Scientist: The target is the ribonuclease VapC, and the binder is a nanobody, numbered sequentially along its chain.

Target sequence: MTRERYLIDKSALARWGKPTVRPVLDDLSQRALLAVSAAVEMEVLHSARSAAEADRLSHLLRGFDHLPCTDEVWDRAKEVQRLALFRGNHRALSMAHMLIAATAERHGVTVLHYDGDYDMIAAITGQAARWVVPSGTAD

Starting nanobody: EVKLVESGGGLVQPGGSLRLSCAASGSISSFMFIGWYRQTPGKQRDLVADITIIGRTIYGDSVKGRFTISRDNTKNTVYLQMNSLKPEDTAVYYCYGYITDSGTYWGQGTQVTVSS

Co-folded model of the target and the binder:
């Protein structure tokens, strides 16, 4: 029986310091169940306001397992985009969220997030996605 | 409001030790990373050490093996244990911490002087 692992989205990772989120992420981290992908790393680093902040954030990110984003992941993300448009959703989902979801799906892990876009993606793909804490409790 | 206050600086002989403390007015568990920079006159601040929310540490090359950063969430304090001090370690040491969406906070600095 494999332990459930998570690909953590920036939306959950950025909230780690909040009191409602801290116990959840500390537990998962201590059990080595958290991973990141290149798309998550790029989104986290996008928020840095200086080279010093970027360097420290990069050091933090090296503390996680890394899930590779392969050509198959890109193909799947493009397919999800087409399915979203075909279903009458006229708003394209962000490229990063589609890549994060496709990476998690490819590697058989759950997306751990605080962003409703992943509910929309999961409705298309059927993949596992989990709010790190209930919506509205970590705003 | 978040404030960081350093203590423990002073004058020490080469080869000696000092322990710096950084106390936070808010909870240190809110910092994604918290640590120390130092600055000598006329130079940029250099990273000394920091510790992330998950407990991983980084050290500047010149202090690795001699300095140890730790945190005590129950005392709301981050420590820098400085051993085998050299004259080159003379600087003002600043505590700093990063909180998501709020940015970086700095303490006022504490002077460390290593001289015979």
């Amino acid at each position: 029986m494999t332990r459930e692992r998570y690909l953590i989205d920036k939306s959950a990772l950025a909230r780690w310091g909040k009191p409602t989120v801290r116990p959840v992420l500390d537990d998962l981290s201590q059990r080595a169940l958290l991973a990141v992908s290149a798309a998550v790393e790029m989104e986290v680093l996008h928020s840095a306001r200086s080279a010093a902040e970027a360097d420290r954030l990069s050091h933090l990110l090296r503390g996680f397992d890394h899930l590779p984003c392969t050509d198959e992941v890109w193909d799947r993300a493009k397919e999800v985009q087409r399915l979203a448009l075909f279903r009458g959703n006229h708003r394209a989902l962000s490229m990063a969220h589609m890549l994060i979801a496709a990476t998690a799906e490819r590697h058989g892990v759950t997306v751990l997030h605080y962003d409703g876009d992943y509910d929309m993606i999961a409705a298309i793909t059927g993949q596992a996605a989990r709010w790190v804490v209930p919506s509205g409790t970590a705003d | 409001e978040v404030k960081l206050v350093e203590s423990g600086g002073g004058l020490v002989q080469p080869g000696g030790s000092l322990r710096l403390s950084c106390a936070a007015s808010g909870s240190i568990s809110s910092f994604m990373f918290i640590g120390w920079y130092r600055q000598t006159p006329g130079k940029q601040r250099d990273l000394v050490a920091d510790i992330t929310i998950i407990g991983r540490t980084i050290y500047g090359d010149s202090v690795k093996g001699r300095f140890t950063i730790s945190r005590d969430n129950t005392k709301n304090t981050v420590y820098l244990q400085m051993n085998s001090l050299k004259p080159e370690d003379t600087a003002v040491y600043y505590c700093y911490g990063y909180i998501t969406d709020s940015g970086t906070y700095w303490g006022q600095g504490t002077q460390v002087t290593v001289s015979s």

What is the site like?

Colleague: It is mostly helical, with the target's hydrophobic W16, L57 and L60 among its charged R22, E53 and R56, and R49 on a loop. The structures are computer models, and every effect on binding is predicted from them rather than measured. Each candidate is compared with the template, the best design so far.

Scientist: What does S to E at position 102 of the binder do?

Colleague: This CDR3 serine has no consistent partner on the target. The change is predicted to be harmless but no help, so the template stays. E102 hydrogen bonds to target R49 through backbone, which need not involve the added charge.

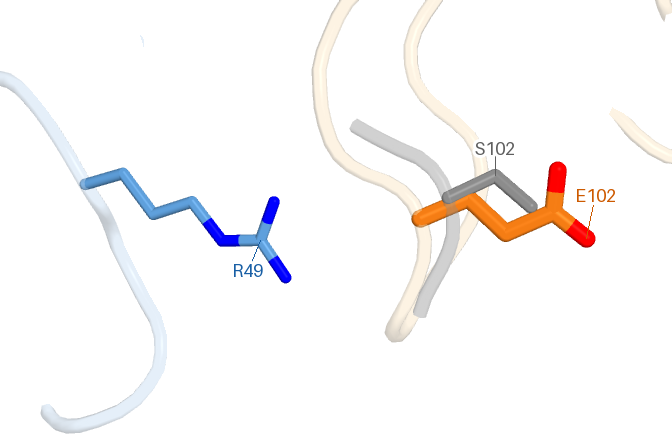
S to E at position 102 is shown near target R49, with the old side chain gray, the new one orange and target residues blue. Only one of the repeated predictions is pictured each time, with dashes for its possible hydrogen bonds; some don't hold up in repeat predictions, and the text doesn't count them.

Scientist: And R to Y at the binder's position 56?

Colleague: That CDR2 arginine rests against target G63. The modelled interface deteriorates. Tyrosine keeps the contact and hydrogen bonds to the G63 backbone, while binder Y37 and Y96 gain packing against target R56. However, binder M32 loses target W16, which may outweigh those gains.

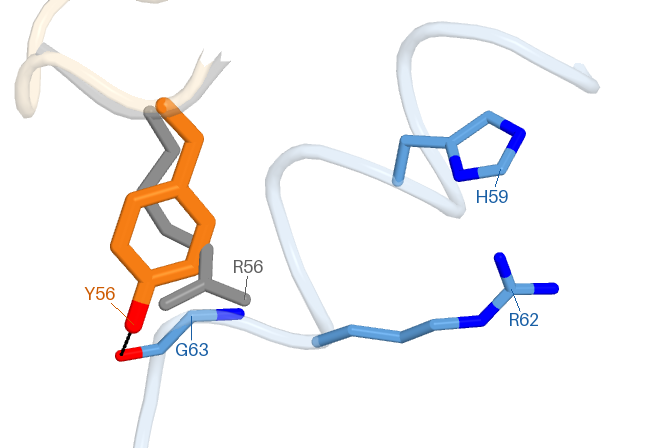
R to Y at position 56 is shown with target H59, R62 and G63.

Scientist: What about F to L at position 33, in CDR1?

Colleague: The phenylalanine lies against target R56 and L57. Replacing it is expected to reduce affinity sharply. Leucine reaches only R56, suggesting that it takes the broad ring to span both helix residues.

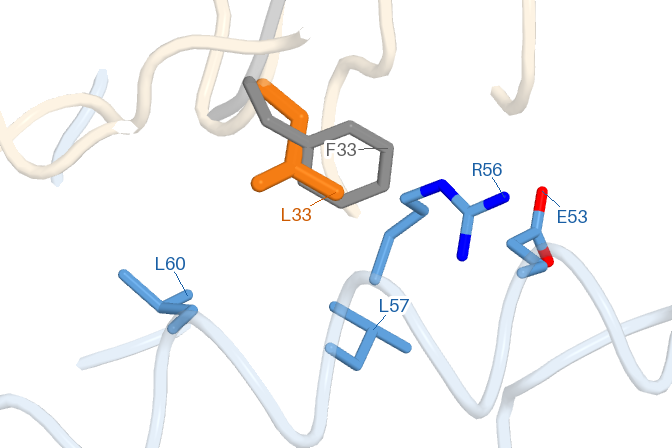
F to L at position 33 is shown with target E53, R56, L57 and L60.

Scientist: Suppose R to S at position 56 comes with I to F at position 58.

Colleague: In CDR2, the arginine touches target G63 and the isoleucine target H59. The modelled interface improves, and this candidate becomes the template. Binder S56 now meets H59, while F58 lies against target R56. An aromatic face suits arginine's flat charged group, but neither change is tested alone, so the credit belongs to the pair.

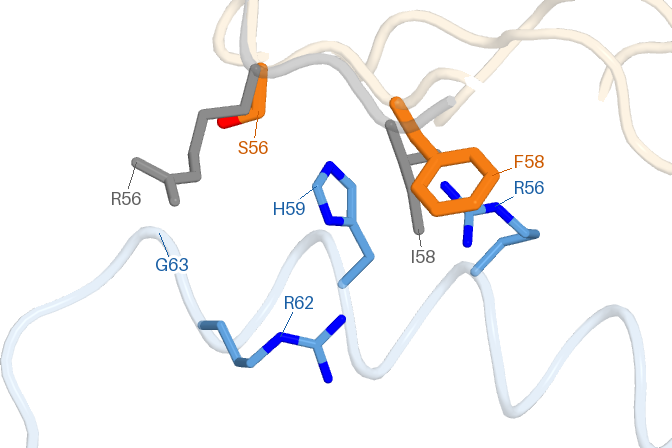
R to S at position 56 and I to F at position 58 are shown with target R56, H59, R62 and G63.

Scientist: How does T to S at position 100 fare?

Colleague: This CDR3 threonine sits against target A14. The change is predicted to be helpful and is carried forward. Serine keeps that contact and adds a hydrogen bond to the A14 backbone, perhaps because losing the methyl lets the hydroxyl approach more easily.

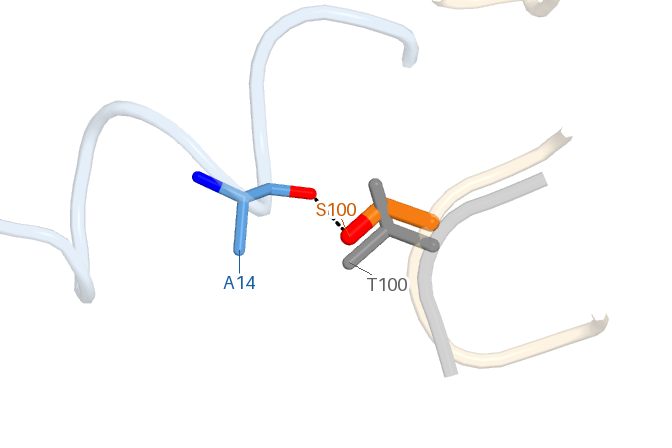
T to S at position 100 is shown beside target A14.

Scientist: And S to R at position 102?

Colleague: In this template the serine just grazes target R49. Predicted affinity is essentially unchanged, so serine stays. Arginine makes a backbone hydrogen bond to R49, as glutamate does. With opposite charges behaving alike, this side chain probably matters little.

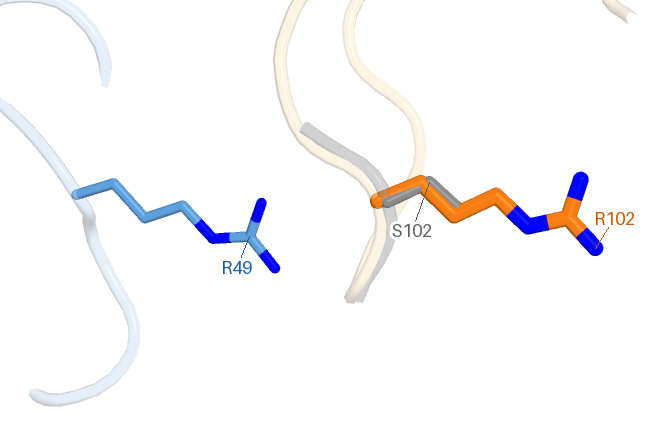
S to R at position 102 is shown beside target R49.

Scientist: What happens with T to F at position 52?

Colleague: The threonine, in CDR2, contacts target L60. This change is expected to enhance affinity, and it joins the template. Phenylalanine covers target R56, H59 and L60, so it plausibly buries more of the helix face. Elsewhere, binder D101 gains a backbone hydrogen bond to target R49.

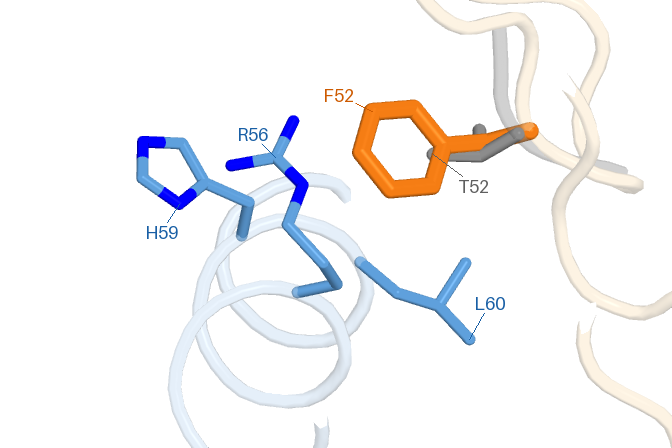
T to F at position 52 is shown with target R56, H59 and L60.

Scientist: On that template, what does F to L at position 33 do?

Colleague: Binder F33 still spans target R56 and L57. The change is predicted to be very harmful. Leucine again loses L57, so the new CDR2 rings apparently cannot stand in for this one.

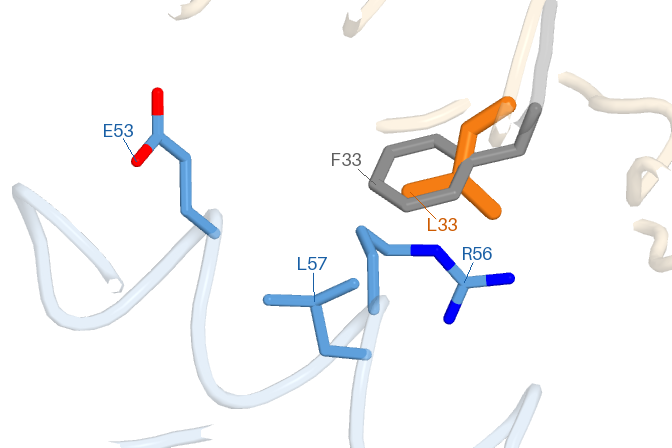
F to L at position 33 is shown with target E53, R56 and L57.

Scientist: How about T to R at position 104?

Colleague: This CDR3 threonine hydrogen bonds to target E53 through both backbone and side chain. Arginine is expected to hurt. It only brushes target S50 and E53, forming no salt bridge, and binder D101 and S102 lose their backbone bonds to target R49. The long side chain may unsettle the loop.

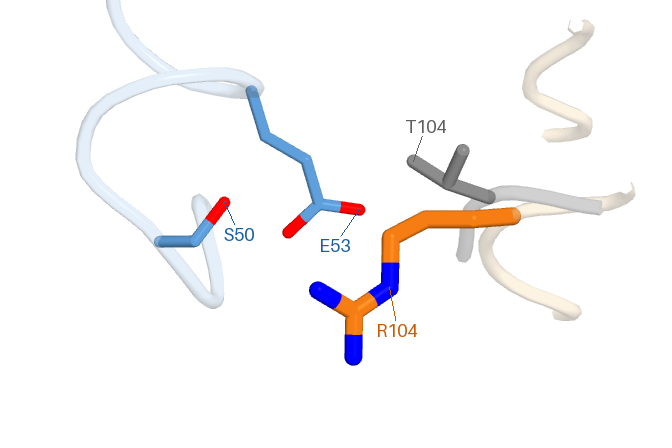
T to R at position 104 is shown with target S50 and E53.

Scientist: And D to L at position 50?

Colleague: That CDR2 aspartate forms a salt bridge with target R56. The modelled interface deteriorates greatly. Leucine touches the arginine but cannot balance its charge, probably the main cost. Although binder Y37 gains a hydrogen bond to that arginine, F52 loses contact with it, Y98 loses target L57, and T104 loses its backbone bond to target E53.

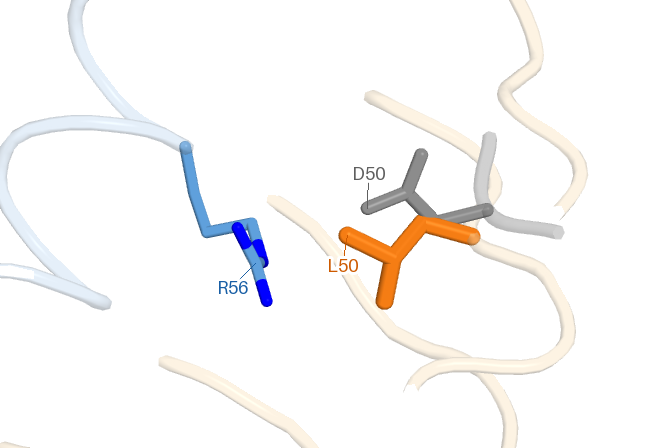
D to L at position 50 is shown beside target R56.

Scientist: What comes of I to V at position 54?

Colleague: The isoleucine, also in CDR2, nestles against target W16, L60 and F64. The modelled interface holds about level, and the template stays. Valine keeps W16 and L60 without reaching F64, so that contact seems dispensable.

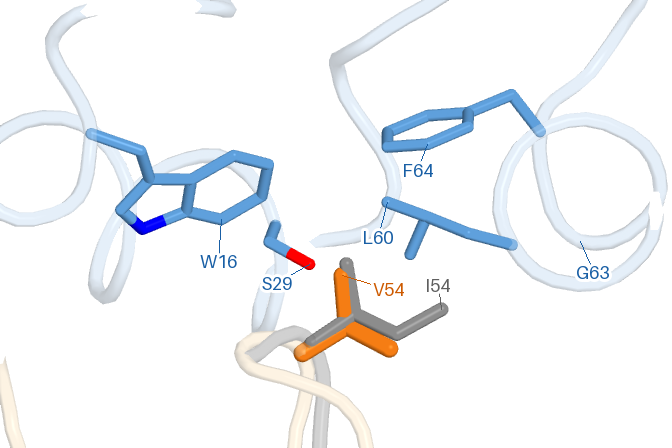
I to V at position 54 is shown with target W16, S29, L60, G63 and F64.

Scientist: Next door, what about I to W at position 53?

Colleague: Binder I53 leans on target W16 and R22. Tryptophan is expected to hurt badly. It keeps both contacts, reaches target L60 and hydrogen bonds to target D26. But binder I54 loses W16 and L60, and F52 loses target R56, so the bulky ring appears to gain its contacts by displacing its neighbours.

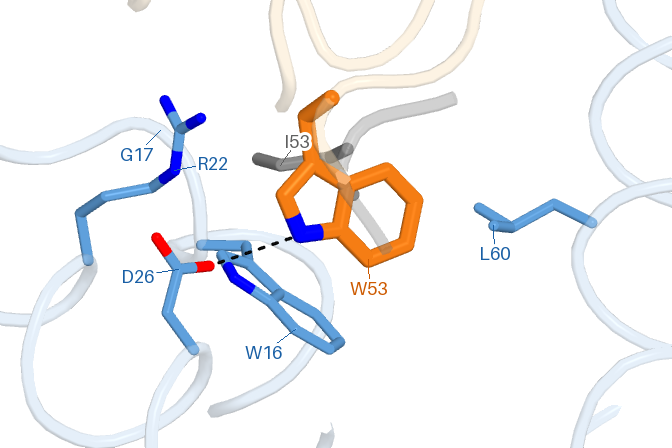
I to W at position 53 is shown with target W16, G17, R22, D26 and L60.

Scientist: What if I to L at position 54 is paired with S to A at position 100?

Colleague: The isoleucine touches target W16, L60 and F64. The serine touches target A14, though without its hydrogen bond in this template. Together the changes are predicted to be harmful. All those contacts persist, and leucine adds target G63, so the contacts don't explain the result, and neither change can be singled out.

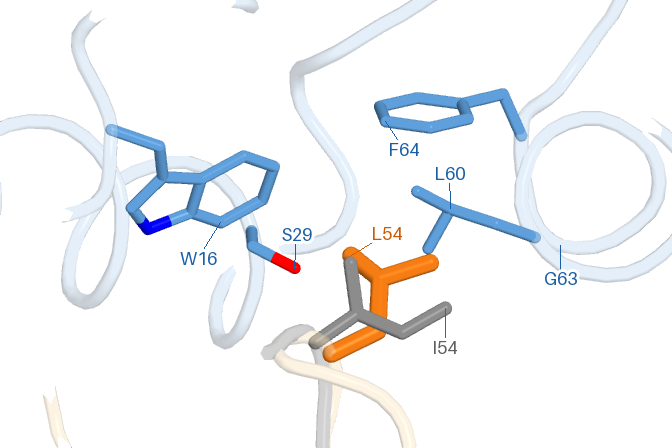
I to L at position 54 is shown with target W16, S29, L60, G63 and F64.

Scientist: And D to Y at position 101?

Colleague: This CDR3 aspartate has a backbone hydrogen bond to target R49. The change is expected to make little difference and is not kept. Tyrosine preserves the bond and adds contact with target A14, which apparently contributes little.

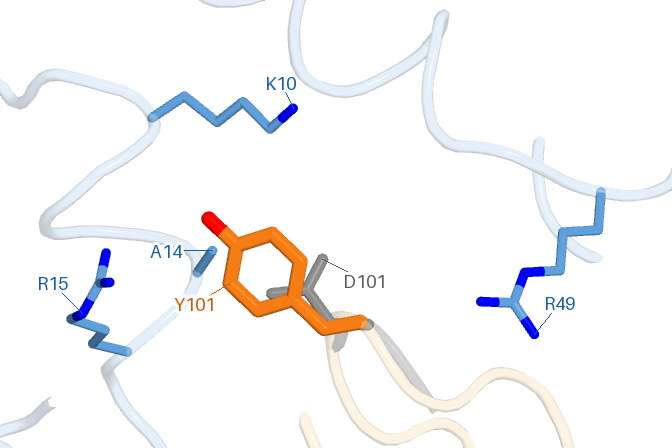
D to Y at position 101 is shown with target K10, A14, R15 and R49.

Scientist: How about S to E at position 29 with S to G at position 102?

Colleague: Both binder serines make backbone hydrogen bonds, S29 in CDR1 to target R22 and S102 to target R49. Predicted affinity stays about the same, and so the template stands. Glutamate keeps its bond and also lies against R22, while glycine only skims R49. A gain may offset a loss, or both may be negligible.

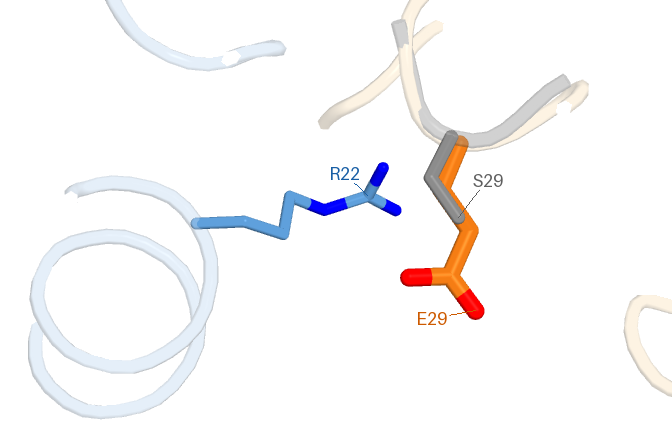
S to E at position 29 is shown beside target R22.

Scientist: Which design is best overall?

Colleague: The one carrying T to F at position 52, R to S at position 56, I to F at position 58 and T to S at position 100. Its modelled interface improves greatly on the start and is predicted with confidence.

Final nanobody: EVKLVESGGGLVQPGGSLRLSCAASGSISSFMFIGWYRQTPGKQRDLVADIFIIGSTFYGDSVKGRFTISRDNTKNTVYLQMNSLKPEDTAVYYCYGYISDSGTYWGQGTQVTVSS

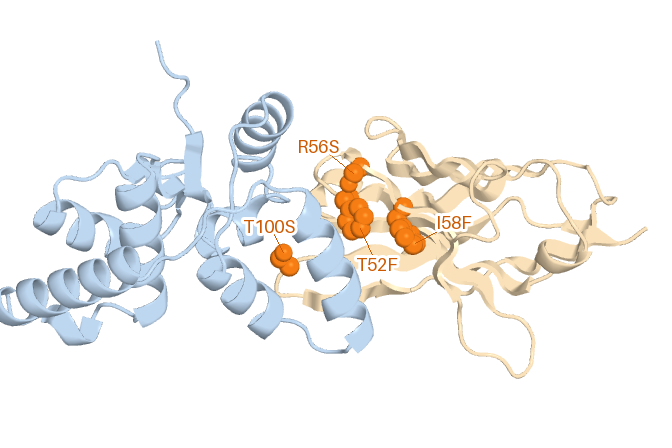
The final complex is shown with the target pale blue, the binder pale orange and side chains that differ from the start as orange spheres.

Scientist: So what does this target want from a binder?

Colleague: The predictions favor surrounding target R56 with an aspartate at binder position 50 and phenylalanines at 33, 52 and 58, the last tested only alongside serine at 56. Against target W16 they favor moderately sized, branched hydrophobic residues: isoleucine at 53, and isoleucine or valine at 54. In CDR3 they favor small hydroxyl side chains, serine at 100 by target A14 and threonine at 104 by target E53, while 101 and 102 bond through backbone and tolerate variety.

They argue against shrinking the ring at 33, removing the charge at 50, or placing tryptophan at 53, tyrosine at 56 or arginine at 104. In these models, a new contact is a poor trade when it dislodges established ones.